Antibody side chains against a Sutterellaceae antitoxin

The target is a ribbon-helix-helix domain protein from Sutterellaceae, the antitoxin component of a toxin-antitoxin system. Its site spans strands, loops and a helix, mixing acidic side chains with hydrophobic patches.

Target sequence, possibly a single domain: MRRDLVTQVIVEWADGEVDNFATPFEAERYINAMLDELDVPTRAWLEDMAGNKKWDYDIVEDDDGVIRLID

Starting antibody Fv: VH: EVQLVQSGAEVKKPGSSVKVSCKASGGNFRKSTFSWVRQAPGQGLEWMGAIIVLIDEINYAQKFQGRVTITADESTSTAYMELSSLRSEDTAVYYCARRATKEEPGLYWGQGTLVTVSS VL: NFMLTQPHSVSESPGKTVTISCTRSSGKIGSRSVQWYQQRPGSAPTTVIYETNKRPSGVPDRFSGSIDSSSNSASLTISGLKTEDEADYYCQSHDVILGAKVFGGGTKLTVL

Binder residues are marked heavy or light, and numbering runs sequentially along each chain. All structures and outcomes here are computed predictions, so real binding may differ.

1. What does heavy I52->M in CDR-H2 do? The modelled interaction gets stronger, and the replacement is kept. Isoleucine lies against target D19 and Y30; the longer, more flexible methionine also reaches target F21, probably filling this aromatic patch better.

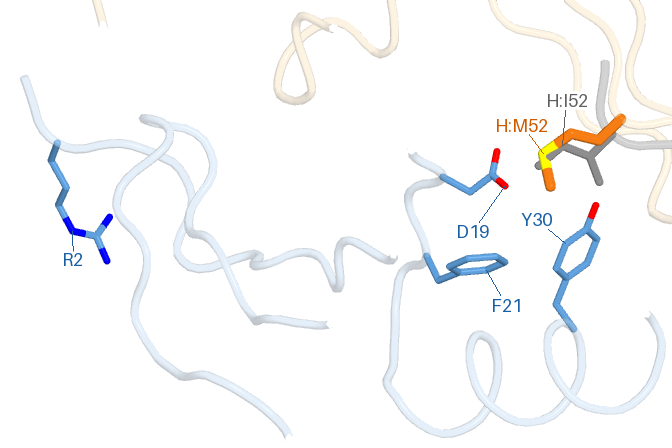
Heavy I52->M, with the old side chain gray, the new one orange, and target residues including D19, F21 and Y30 blue. These views use one predicted model apiece and draw its polar contacts as dashes; only those that persist from model to model count as bonds in the text.

2. How does heavy T101->L in CDR-H3 fare? By the score it is far inferior to the best design so far, and is dropped. Threonine grazes target E37 and L38, while leucine rests against E37. A greasy group beside a carboxylate may be unfavorable, but that hardly explains so large a loss.

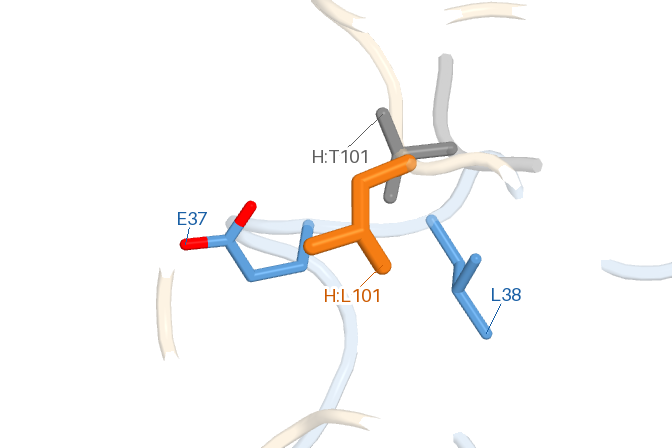
Heavy T101->L beside target E37 and L38.

3. What follows from light E51->K in CDR-L2 with light G99->Y in CDR-L3? The modelled interaction gets much weaker, so neither stays. The glutamate lay against target A14 and D15, and the glycine skimmed target N20. The variant cannot be placed reliably, leaving the cause open.

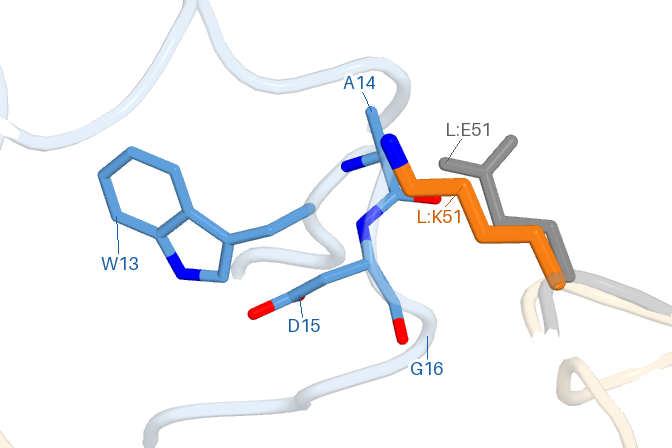
Light E51->K, overlaid on the earlier pose, near target A14 and D15.

4. What about heavy R98->G and A100->S, both in CDR-H3? The pair is far inferior by the score and is discarded. Glycine gives up arginine's faint contact with target E37, and serine meets target D15 more loosely than alanine did. Light E51 also leaves target D15, and light H94 loses a hydrogen bond to target E17, suggesting a wider shift.

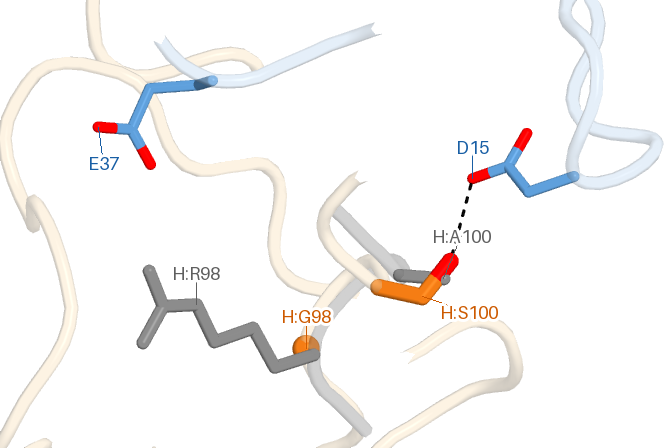
Heavy R98->G and A100->S near target D15 and E37.

5. What happens with heavy R99->Y in CDR-H3? The modelled interaction weakens sharply, and arginine stays. It forms salt bridges with target D15 and D19 while lying along W13, E17 and L38. With tyrosine, no dependable binding geometry emerges, probably because a neutral ring cannot balance those acids.

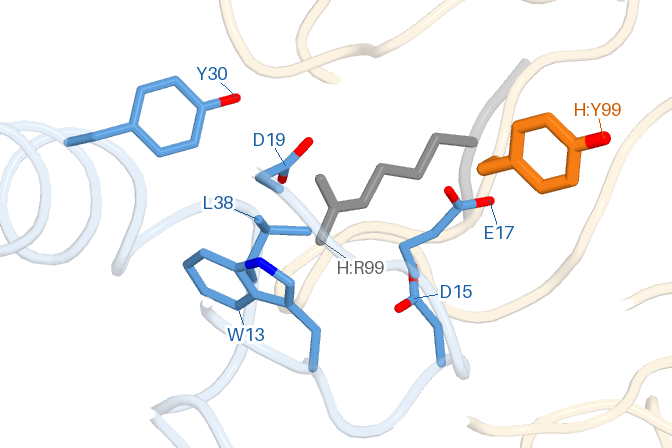
Heavy R99->Y, overlaid on the earlier pose, among target W13, D15 and D19.

6. How do heavy R99->F and, in CDR-L3, light I97->L perform? They are far inferior by the score and are set aside. The antibody's placement is again uncertain. Phenylalanine cannot make arginine's salt bridges, a likely cause given round 5, although altering the isoleucine that meets target G51 may contribute.

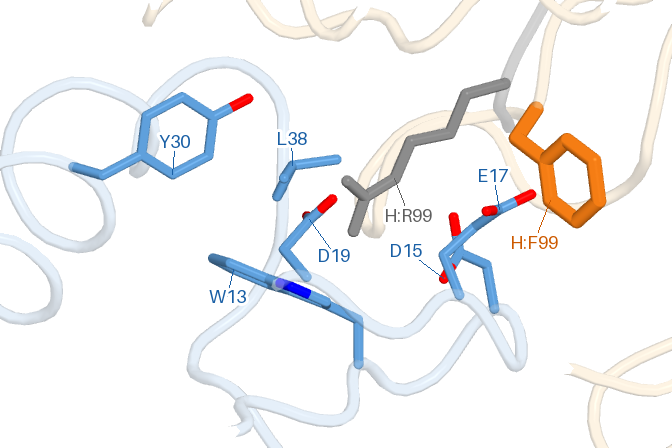
Heavy R99->F, overlaid on the earlier pose, among target W13, D15 and D19.

7. What comes of light R32->Y in CDR-L1 with light Y50->V in the framework? The modelled interaction strengthens, and both carry forward. Like arginine, the new tyrosine lies against target W45, but it adds a hydrogen bond to target E47. Valine brushes target A14 and D15, where its predecessor had no stable contact. Elsewhere, contacts form with target G16 and M49, while some with D15, E17 and D19 lapse. The new hydrogen bond plausibly helps, but neither replacement is tested alone.

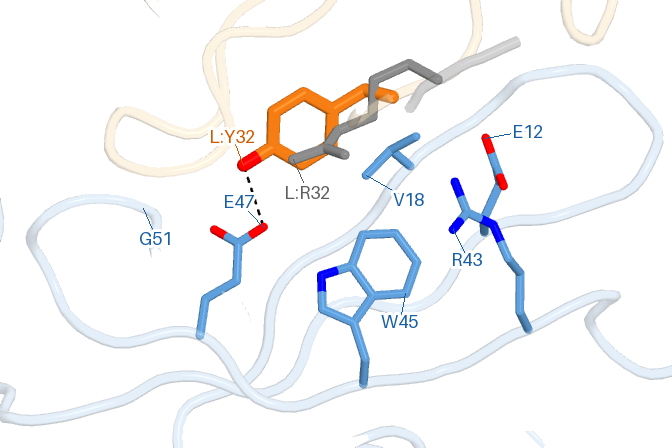
Light R32->Y beside target R43, W45 and E47.

8. Where do heavy A100->G and the reversal light V50->Y lead? The result is superior by the score and becomes the best design so far. Glycine, like alanine, only skims target D15 and L38, while the restored tyrosine now settles against D15. Light E51 gains contact with target G16, and heavy K102 loses a hydrogen bond to the target L35 backbone. Either the ring's contact or added loop freedom could be responsible.

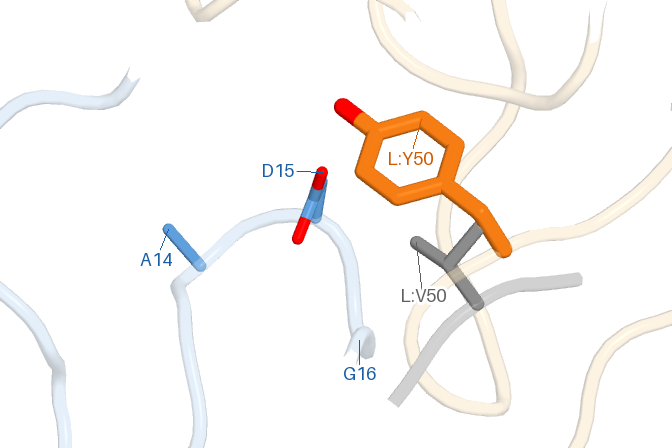
Light V50->Y near target A14, D15 and G16.

9. What is the effect of heavy K31->D in CDR-H1 with heavy K102->Q in CDR-H3? The modelled interaction gets weaker, so both lysines remain. Aspartate loses the salt bridge to target D36 and the hydrogen bond to the A33 backbone, and puts negative charge near target E37. Glutamine preserves the backbone hydrogen bond with E37 but packs less against it. This acidic stretch seems to prefer positive partners.

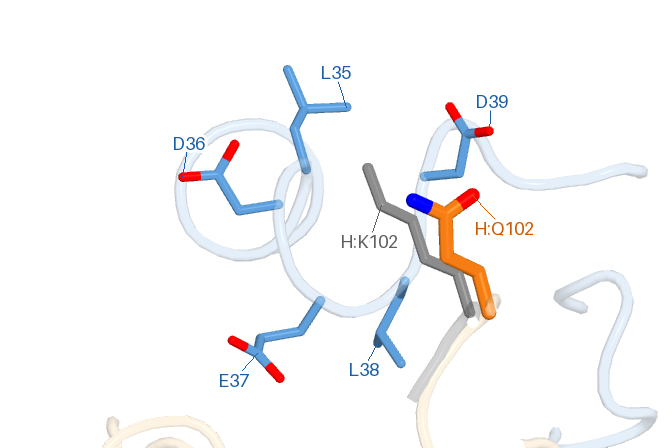
Heavy K102->Q along target E37, L38 and D39.

10. How does heavy L107->K in CDR-H3 compare? It is about level by the score and is not adopted. Leucine scarcely reaches target E17, whereas lysine forms a salt bridge with it, and light K101 gains a hydrogen bond to the target V18 backbone. The cost of stripping water from the charges may cancel the benefit.

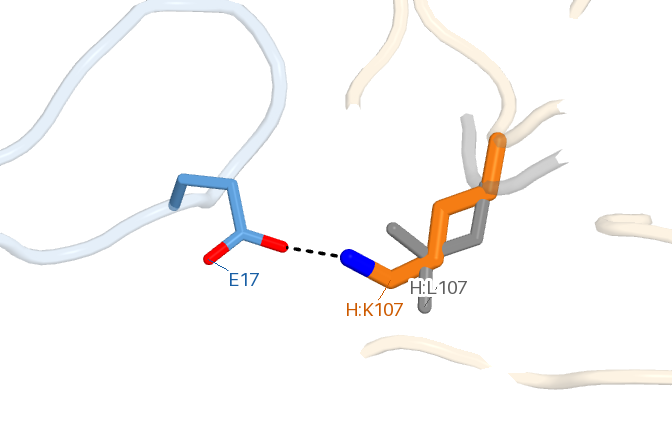
Heavy L107->K beside target E17.

11. What do light E51->R and, in CDR-L3, light V96->T bring? The modelled interaction gets stronger, and both are retained. Arginine gives up a hydrogen bond to the target G16 backbone, but removes a negative charge near target E12 and lies against A14, G16 and T42. Threonine keeps valine's backbone hydrogen bonds to target Q8 and N20 and its contact with I10, trading contact with V18 for a hydrogen bond to E47. Both plausibly suit the nearby acids.

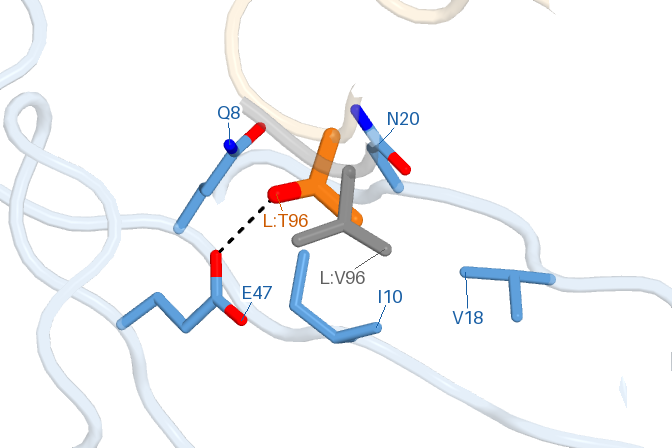
Light V96->T among target Q8, I10, N20 and E47.

12. How do heavy K102->N and light T96->H turn out? They are inferior by the score, and neither is kept. Both positions preserve their hydrogen bonds, but asparagine packs less against target E37, and histidine leaves target I10 for E47 and G51. Light S33 and H94 lose their hydrogen bonds to the target G16 backbone, so the pair may unsettle the surrounding fit.

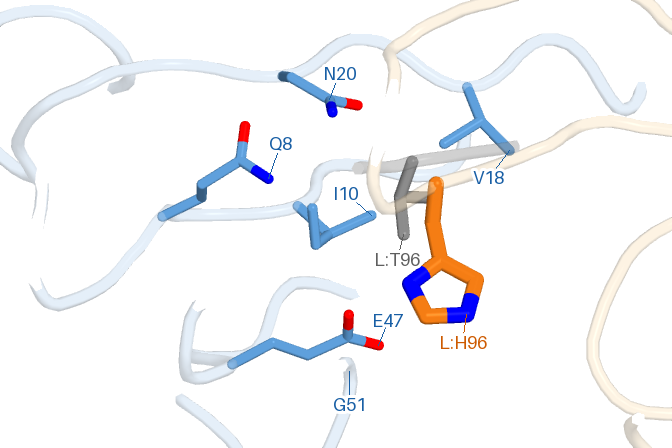
Light T96->H among target I10, E47 and G51.

13. What results from heavy G100->R with light S33->L in CDR-L1? The modelled interaction becomes much weaker, and the pair is dropped. Arginine, like glycine, only grazes target D15 and L38. Leucine adds contact with target E12 but lacks the hydroxyl that bonded to the target G16 backbone. That loss, or extra bulk at either position, may be the cause.

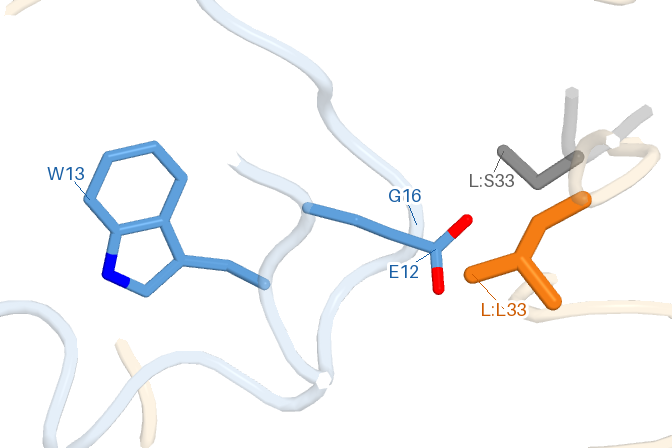
Light S33->L near target E12, W13 and G16.

14. And heavy G100->D with light Y32->R? This variant is far inferior by the score and is rejected. It has no trustworthy predicted arrangement. The tyrosine that bonded to target E47 is gone, and aspartate would sit near target D15. Earlier designs tolerate light R32, which points toward the aspartate without isolating it.

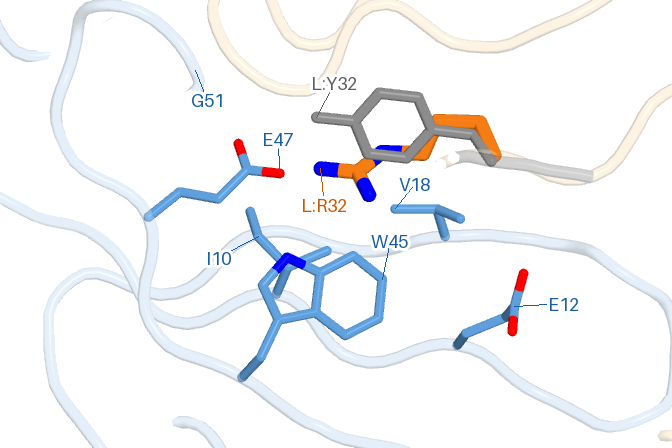
Light Y32->R, overlaid on the earlier pose, near target W45 and E47.

15. What does light K101->Y in CDR-L3 change? The modelled interaction weakens greatly, so lysine stays. Lysine pairs with target E17, and the tyrosine variant cannot be positioned with confidence, suggesting that this salt bridge is an anchor.

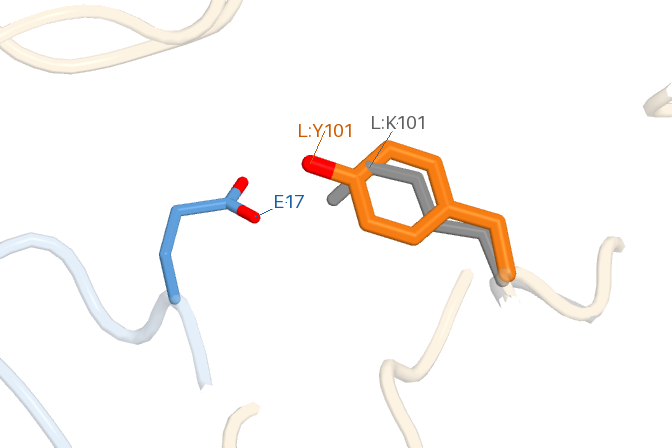
Light K101->Y, overlaid on the earlier pose, beside target E17.

The best design overall comes from round 11 and is far superior to the start by the score, with a confidently predicted interface. It carries heavy I52->M and A100->G, and light R32->Y, E51->R and V96->T.

Its sequence: VH: EVQLVQSGAEVKKPGSSVKVSCKASGGNFRKSTFSWVRQAPGQGLEWMGAIMVLIDEINYAQKFQGRVTITADESTSTAYMELSSLRSEDTAVYYCARRGTKEEPGLYWGQGTLVTVSS VL: NFMLTQPHSVSESPGKTVTISCTRSSGKIGSYSVQWYQQRPGSAPTTVIYRTNKRPSGVPDRFSGSIDSSSNSASLTISGLKTEDEADYYCQSHDTILGAKVFGGGTKLTVL

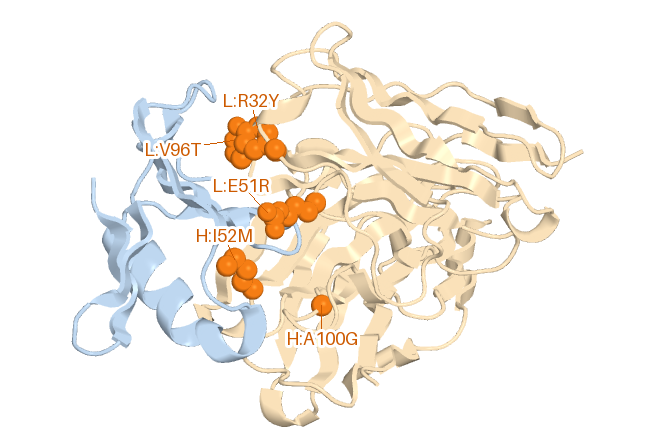
The final complex, with the target pale blue, the binder pale orange and side chains that differ from the start as orange spheres.

The predictions favor well-placed positive charges: heavy R99 between target D15 and D19, light K101 at target E17 and, less certainly, heavy K31 and K102 along target D36 to D39. They also favor flexible, hydrophobic heavy M52 against target F21 and Y30. Paired replacements support small polar residues at light 33 and 96, tyrosine at light 32, arginine at light 51 and glycine at heavy 100. They argue against aromatic rings at heavy 99 or light 101, leucine at heavy 101, and probably acids facing target acids. An extra salt bridge alone need not strengthen predicted binding.